Side-chain edits in a minibinder against a glutathione S-transferase domain-containing protein

The target is a glutathione S-transferase domain-containing protein from Actinomycetota.

Target sequence: MVLPVTADHRDDPRAGTENSNGRRLVHLCTSSEWEQARAAGERITPSLGTEGFVHLSAPHQVHLPANRLFAGRTDMLLLWLDPAGLTAPLRWEPGVPGDPGSMRFPHLYGPLPVAAVVGTSYYSPDANGTFPALTADPEQWPDARTA

Starting binder sequence: MSLKEVMERRFEELAANPDFTEAEFFKAFFALYDYFAPLARRTLSDEEAEELLRLARRYMFQFYLEWRRRRRR

Modelled complex:
Amino acid sequence: MVLPVTADHRDDPRAGTENSNGRRLVHLCTSSEWEQARAAGERITPSLGTEGFVHLSAPHQVHLPANRLFAGRTDMLLLWLDPAGLTAPLRWEPGVPGDPGSMRFPHLYGPLPVAAVVGTSYYSPDANGTFPALTADPEQWPDARTA
Amino acid sequence: MSLKEVMERRFEELAANPDFTEAEFFKAFFALYDYFAPLARRTLSDEEAEELLRLARRYMFQFYLEWRRRRRR
């Protein structure tokens, strides 16, 4: 039996914590982008061409890129990811210069497979156009067994 | 040669190797990238270092797409 190549999670700041549900990652995209990804079986983002990786977030981080890049957008989805379904290298690296210096974001160095998506949810800004921080309770996050 | 030119050559040579598996390519890429990244950050401005490292990552993705195309055909 040949074991599959799996993503490297060594730098995940959540390593050694709770069950796998607590290690969920999220990816921001539009509803249209998700439809295209489902048809293709994977999501190849513009950032792969310009930066060399797909931007992902832990759930507690995702409001930061959402507010920086997509303030006021009403067509956004969160793709909820099981990290075990990511086969390309995953590296936790600093975000943009304005982020806290110790904060690291997961960068996926390859296409995002649809098979890694365990749920989706709408992600809507408030009346001021601001995306709220997500709940810290992993029990409220989408899961393929409950979705 | 400038640091930029040295890195470009090394990543181009890496990307030209036809015999890598996907895992071998990424291992080799990150070994090289992790060697050059701190050097670039120590010797160049933040902007110059970031641009150089972004260029390296773009070479990586271009090679990955070419490698996938050959293997899936």
């Amino acid at each position: 039996m040949v074991l599959p190549v799996t993503a490297d999670h060594r730098d995940d700041p959540r390593a050694g914590t709770e069950n796998s549900n607590g290690r969920r990652l999220v990816h921001l995209c539009t509803s249209s982008e998700w439809e295209q990804a489902r048809a293709a079986g994977e999501r190849i983002t513009p950032s792969l061409g310009t930066e060399g990786f797909v931007h992902l977030s832990a759930p507690h981080q995702v409001h930061l890129p959402a507010n920086r890049l997509f303030a006021g957008r009403t067509d956004m989805l969160l793709l909820w990811l099981d990290p075990a379904g990511l086969t390309a290298p995953l590296r936790w690296e600093p975000g943009v210069p304005g982020d806290p210096g110790s904060m690291r974001f997961p960068h996926l160095y390859g296409p995002l497979p649809v098979a890694a998506v365990v749920g989706t949810s709408y992600y809507s800004p408030d009346a001021n156009g601001t995306f709220p921080a997500l709940t810290a309770d992993p029990e409220q996050w989408p899961d393929a067994r409950t979705a | 040669m400038s640091l930029k030119e040295v890195m470009e050559r090394r990543f181009e040579e890496l990307a030209a190797n036809p015999d890598f598996t996907e895992a071998e390519f990424f291992k080799a890429f990150f070994a090289l990238y992790d060697y050059f990244a701190p050097l670039a950050r120590r010797t160049l401005s933040d902007e110059e270092a970031e641009e150089l490292l972004r260029l390296a990552r773009r070479y990586m993705f271009q090679f990955y797409l070419e490698w996938r195309r050959r293997r899936r055909r």

All structures and effects on binding described here are computed predictions, and none has been tested by experiment.

The first mutant carries p.Met60Lys, in the binder's third helix, where the methionine rests against target Tyr109. This variant is predicted to bind the target far less avidly than the starting design, and it is set aside. The lysine still lies against Tyr109 and adds a hydrogen bond to its backbone. That bond probably cannot repay the cost of drawing a charged group partly out of water.

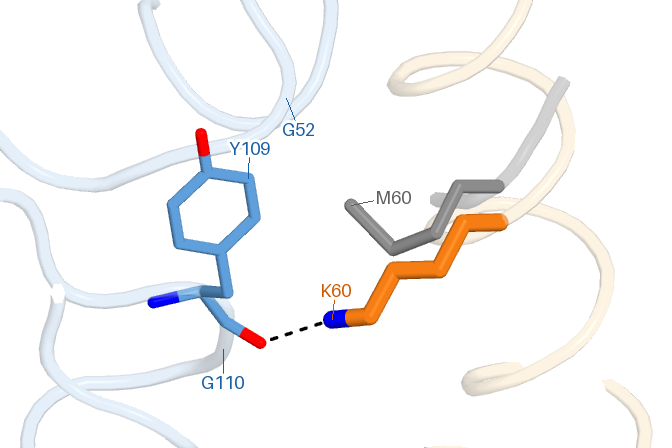
The p.Met60Lys site with target Gly52, Tyr109 and Gly110, showing the old side chain in gray, the new one in orange and the target's residues in blue. Dashes in these pictures mark polar contacts in a single prediction; a bond that most other predictions lack is treated as absent in the text.

In the second helix, p.Phe26Trp enlarges an aromatic side chain that contacts target Pro89. With this edit, the binder is expected to bind the target more avidly, and the mutant becomes the best design so far. The tryptophan keeps Pro89 and also reaches target Tyr109, although binder Met60 loses its own contact with that tyrosine. The broader indole ring plausibly covers more of these target loops.

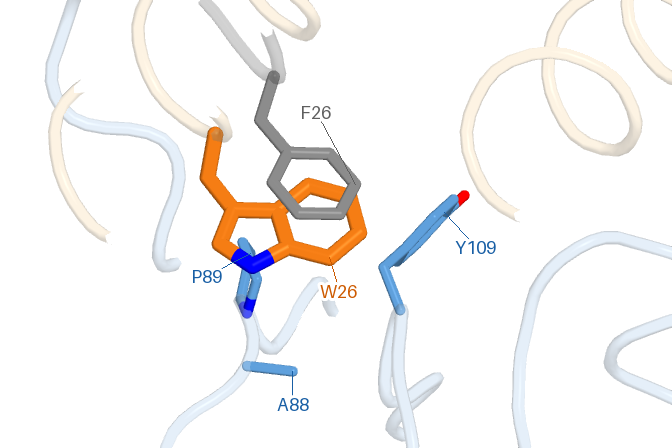
The p.Phe26Trp site with target Ala88, Pro89 and Tyr109.

With Trp26 in place, p.Arg58Asp reverses a charge in the third helix, where the arginine hydrogen-bonds to the backbone of target Gly49 and leans on target Thr50. Once the edit is made, the predicted interaction is severely undermined, so Arg58 stays. The mutant cannot be placed reliably on the target, which leaves no contacts to interpret. On chemical grounds, aspartate lacks arginine's reach and hydrogen-bond donors, and nearby target Glu51 may repel it.

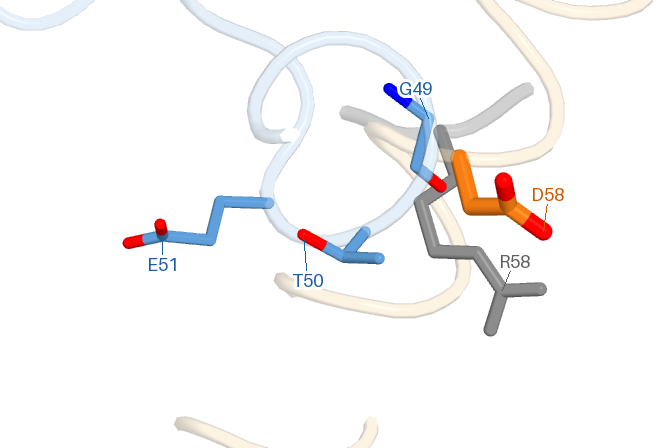
The p.Arg58Asp site with target Gly49, Thr50 and Glu51.

The edit p.Phe20Ser alters a binder loop residue that has no lasting contact with the target. Relative to the best design so far, it leaves the modeled association about the same and is not kept. The serine makes no stable contact either, though the binder shifts on the target and its Arg58 settles against target Gly49. The aromatic ring appears dispensable here.

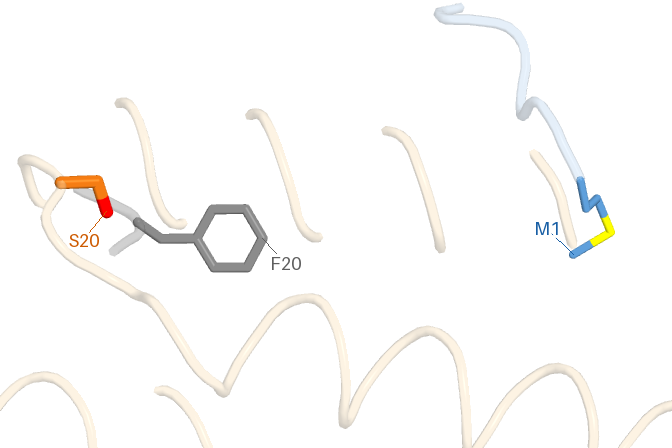
The p.Phe20Ser site with target Met1.

In the second helix, p.Phe30Trp replaces a ring that sits against target Pro89, Arg91 and Tyr109. The edit is expected to weaken binding greatly and is discarded. The tryptophan retains Pro89 and Tyr109 but loses Arg91. The larger rigid ring may be unable to adopt an orientation that fits the whole patch, even though the same substitution suits binder position 26.

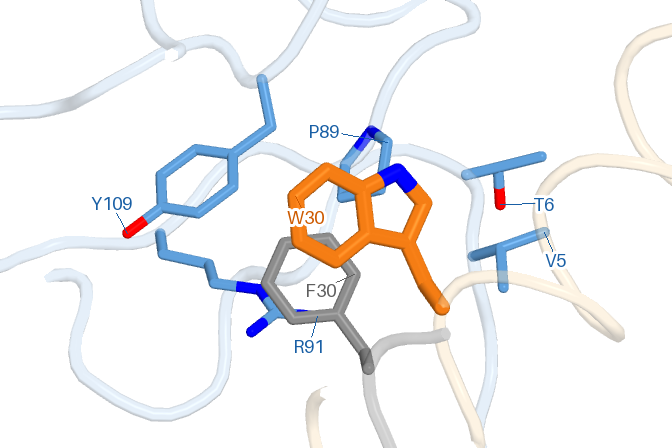
The p.Phe30Trp site with target Val5, Thr6, Pro89, Arg91 and Tyr109.

The binder is next modified through p.Glu22Asp, at a second-helix glutamate that just grazes target Thr87. Its predicted affinity falls, and Glu22 is retained. The aspartate has no persistent contact, while binder Trp26 gains one with target Gly110. Since the charge is unchanged, shorter reach or aspartate's lower helix propensity may be responsible; so faint a contact hardly explains the result alone.

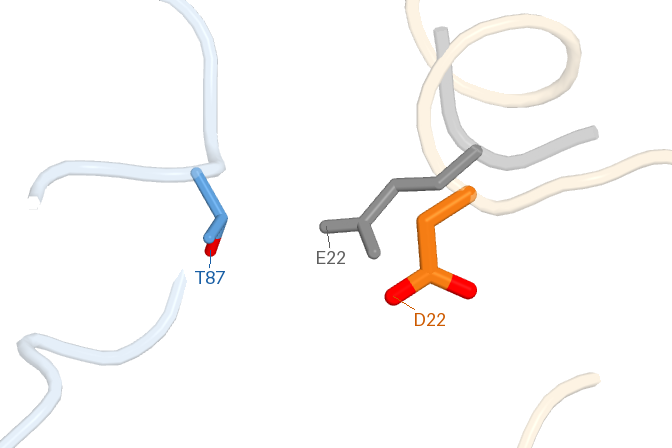
The p.Glu22Asp site with target Thr87.

The edit p.Arg58Tyr returns to the binder arginine that meets target Thr50 and bonds to the backbone of target Gly49. This variant is predicted to bind less avidly than the best design so far and is dropped. The tyrosine only brushes Gly49, the hydrogen bond and the Thr50 contact are gone, and the binder changes position. Taken with the aspartate mutant, this suggests that the site prefers a long, positively charged hydrogen-bond donor.

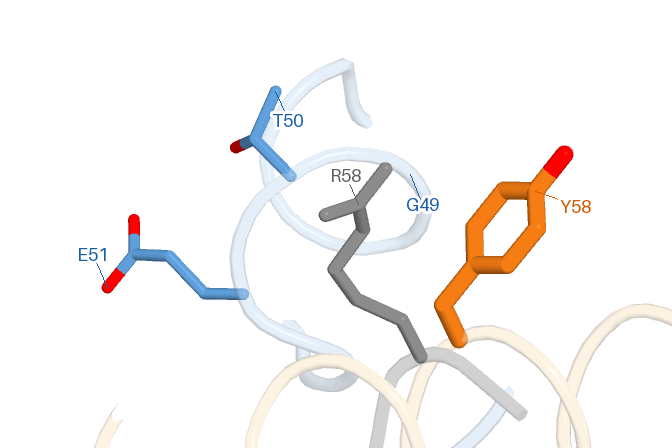
The p.Arg58Tyr site with target Gly49, Thr50 and Glu51.

Toward the end of the third helix, p.Arg68Asn replaces an arginine that forms a salt bridge with target Glu42. With this edit, the binder is expected to bind far less avidly, so the arginine remains. The short, neutral asparagine finds no steady partner, the binder shifts, and its Phe61 parts from target Ile44. The salt bridge probably helps hold this end of the helix in position.

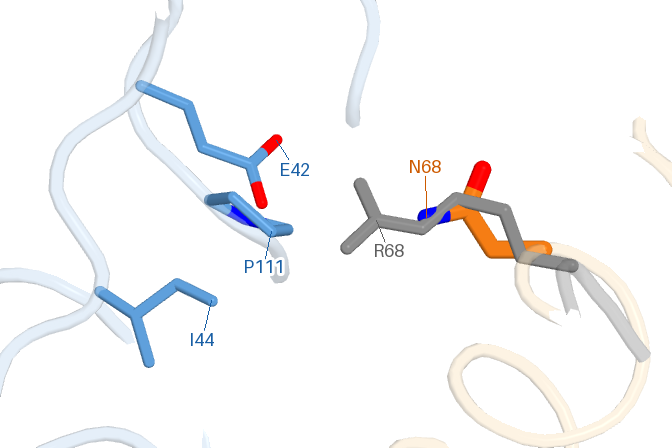
The p.Arg68Asn site with target Glu42, Ile44 and Pro111.

The edit p.Phe30Met puts a flexible side chain in place of the second-helix ring lying on target Pro89, Arg91 and Tyr109. Once it is made, the modeled interaction is strengthened, and Met30 joins Trp26 in the best design so far. The methionine preserves all those contacts, while binder Tyr33 now meets target Tyr109 and binder Arg57 meets target Gly52. A slender, adaptable side chain may fill the same patch while letting its neighbors settle closer.

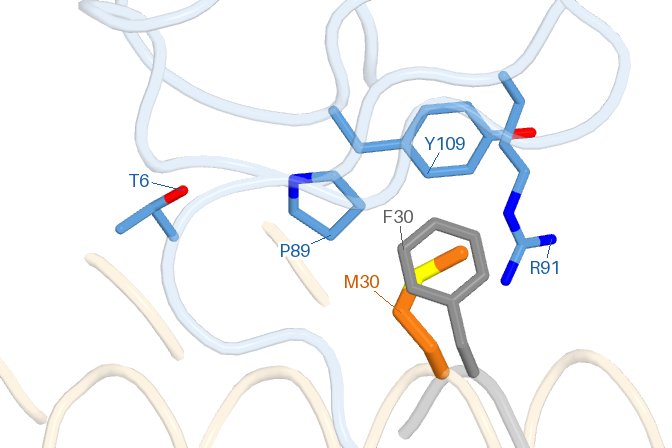
The p.Phe30Met site with target Thr6, Pro89, Arg91 and Tyr109.

In the third helix, p.Phe61Asp replaces a ring nestled against target Ile44, Leu48 and Pro111. Relative to the best design so far, the edit weakens the predicted association and is not adopted. The aspartate touches only Leu48. A small carboxylate is presumably a poor match for this nonpolar surface, covering less of it and gaining little in return for the water it sheds.

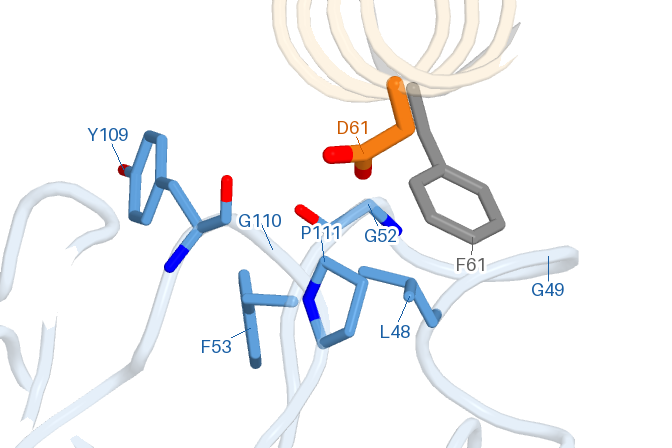
The p.Phe61Asp site with target Leu48, Gly49, Phe53, Tyr109 and Pro111 among the residues drawn.

Earlier in the same helix, p.Arg54Lys changes an arginine that lies against target Thr50 and Glu51 and forms a salt bridge with the latter. The edit is expected to leave binding much as it is, and Arg54 stays. The lysine only skims those residues, without the salt bridge. That bridge may be worth little, perhaps because binder Arg57 also pairs with Glu51 and the lysine keeps a positive charge nearby.

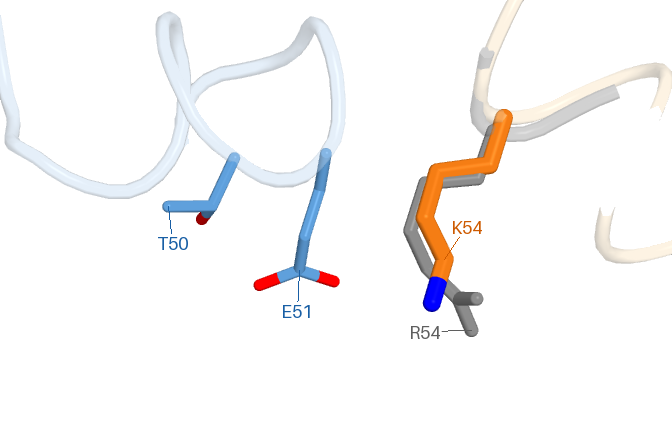
The p.Arg54Lys site with target Thr50 and Glu51.

The binder is then modified through p.Phe20Lys, at the loop phenylalanine that lacks a stable target contact. Its computed affinity holds roughly steady, and the edit is left out. The lysine likewise finds no lasting partner. As with serine, the likely explanation is that this position contributes little to the interface.

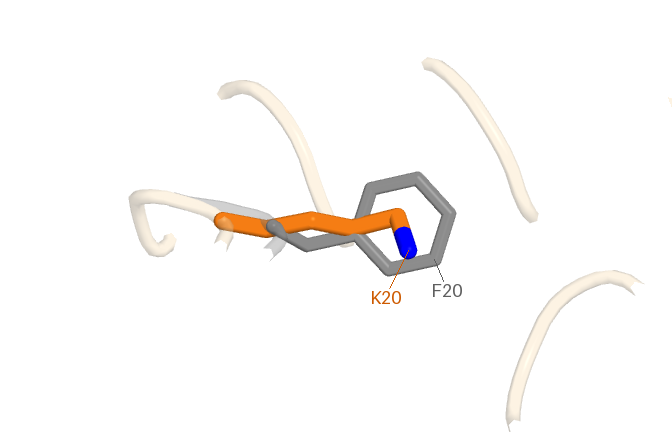
The p.Phe20Lys site, with no target residue close enough to be drawn.

The edit p.Ala31Gly removes a methyl group from the second helix, at a position with no regular target contact. The variant is predicted to bind about as well as the best design so far and is not carried forward. The glycine also makes no steady contact. Although glycine tends to loosen helices, any such effect seems too small to matter here.

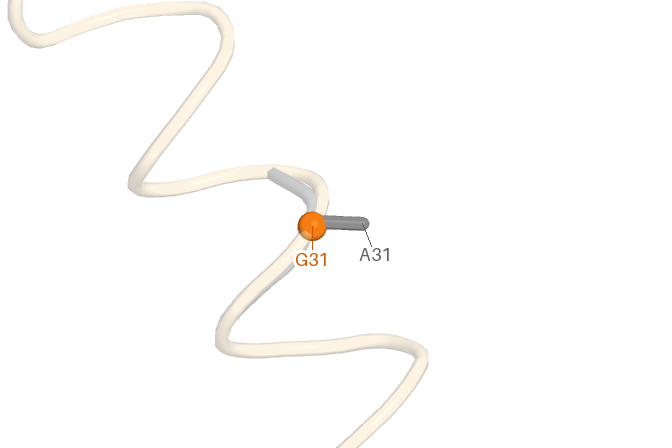
The p.Ala31Gly site, with no target residue near enough to show.

The edit p.Met30Val shortens the binder side chain that spans target Pro89, Arg91 and Tyr109. With it, the binder is expected to bind much less avidly, so Met30 is kept. The valine holds Pro89 and Tyr109 but misses Arg91. Elsewhere, binder Trp26 trades target Ala88 for Leu48, binder Phe61 gains target Gly49, and binder Tyr33 and Arg54 no longer rest against target Tyr109 and Glu51, respectively. Valine is probably too short, and its branching is less suited to a helix. Tryptophan also loses Arg91, which suggests that this contact marks a good fit at position 30.

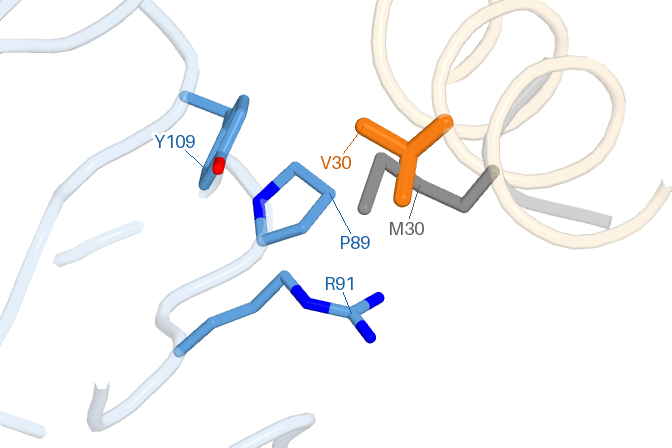
The p.Met30Val site with target Pro89, Arg91 and Tyr109.

In the first helix, p.Glu12Arg reverses the charge of a residue with no sustained target contact. Once the edit is made, the predicted interaction is essentially preserved, and the best design so far is unchanged. The arginine gains no partner, so charge at this position appears to matter little.

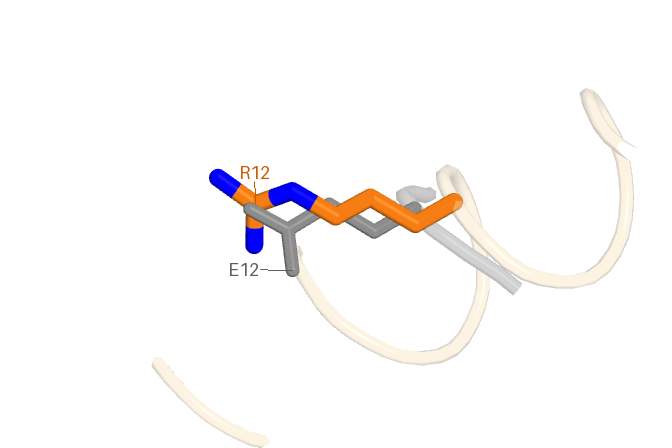
The p.Glu12Arg site, with no target residue within drawing range.

Near the start of the second helix, p.Ala23Pro replaces an alanine that does not consistently touch the target. Relative to the best design so far, it scarcely alters the computed association and is not taken up. The proline forms no stable contact either. Proline usually disrupts helices, but it is often accepted in the first turn, which may explain the tolerance.

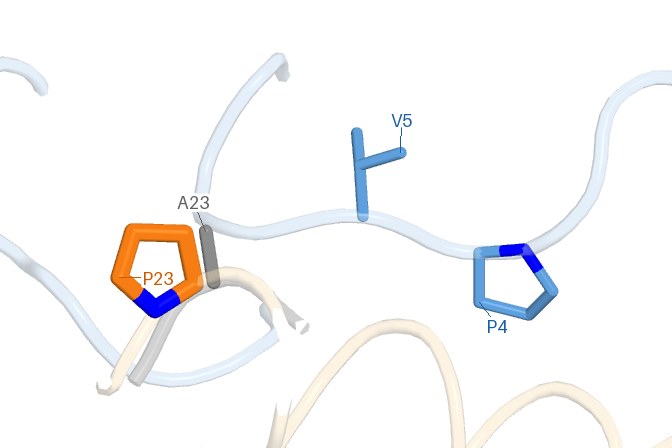
The p.Ala23Pro site with target Pro4 and Val5.

The edit p.Leu44His changes a binder loop residue that has no steady hold on the target. It is expected to leave binding about as it is, and the leucine is retained. The histidine makes no lasting contact, although binder Phe61 loses touch with target Ile44. That particular contact therefore seems not to be essential.

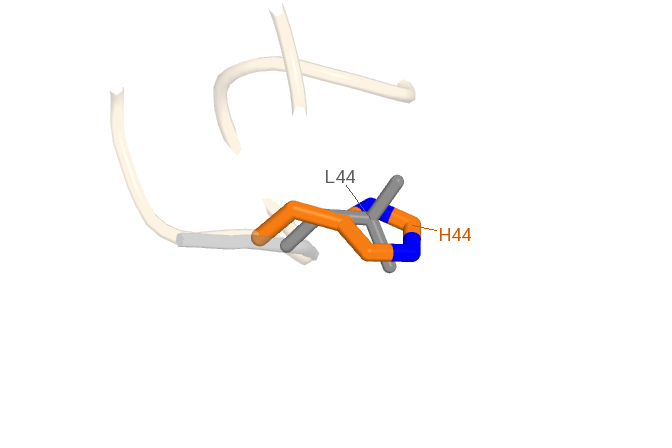
The p.Leu44His site, with no target residue close enough to appear.

The best design overall carries p.Phe26Trp and p.Phe30Met. It is predicted to bind far better than the starting design, and its interface is modeled with confidence.

Final binder sequence: MSLKEVMERRFEELAANPDFTEAEFWKAFMALYDYFAPLARRTLSDEEAEELLRLARRYMFQFYLEWRRRRRR

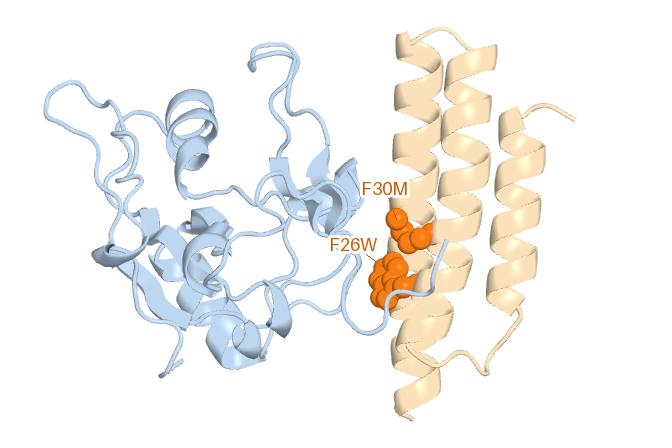
The whole final complex, with the target in pale blue, the binder in pale orange and the side chains changed by p.Phe26Trp and p.Phe30Met as orange spheres.

The predictions favor a binder that covers the target's loops around Pro89 and Tyr109 with well-fitted nonpolar side chains. On the second helix, position 26 prefers the broad ring of tryptophan, which in the final complex lies on target Ala88 and Pro89. Position 30 prefers the length and flexibility of methionine, which reaches target Arg91 as well as Pro89 and Tyr109. On the third helix, the predictions favor an uncharged methionine at position 60, back against target Tyr109 in the final complex, and a hydrophobic ring at position 61, against target Ile44, Leu48 and Pro111.

Around this nonpolar center, they favor arginine at binder position 58, for the backbone of target Gly49, and at position 68, for target Glu42. Binder Tyr33 on target Tyr109, binder Asp34 on target Arg91, binder Arg57 on target Glu51 and binder Tyr64 on target Pro111 also belong to the interface, but no mutant tests their importance. Binder position 54 accepts lysine, and positions 12, 20, 23, 31 and 44 tolerate the substitutions tried without predicted gain. The binder edits that the predictions disfavor are lysine at 60, aspartate at 61, tryptophan or valine at 30, aspartate or tyrosine at 58, asparagine at 68, and the shortening of Glu22 to aspartate.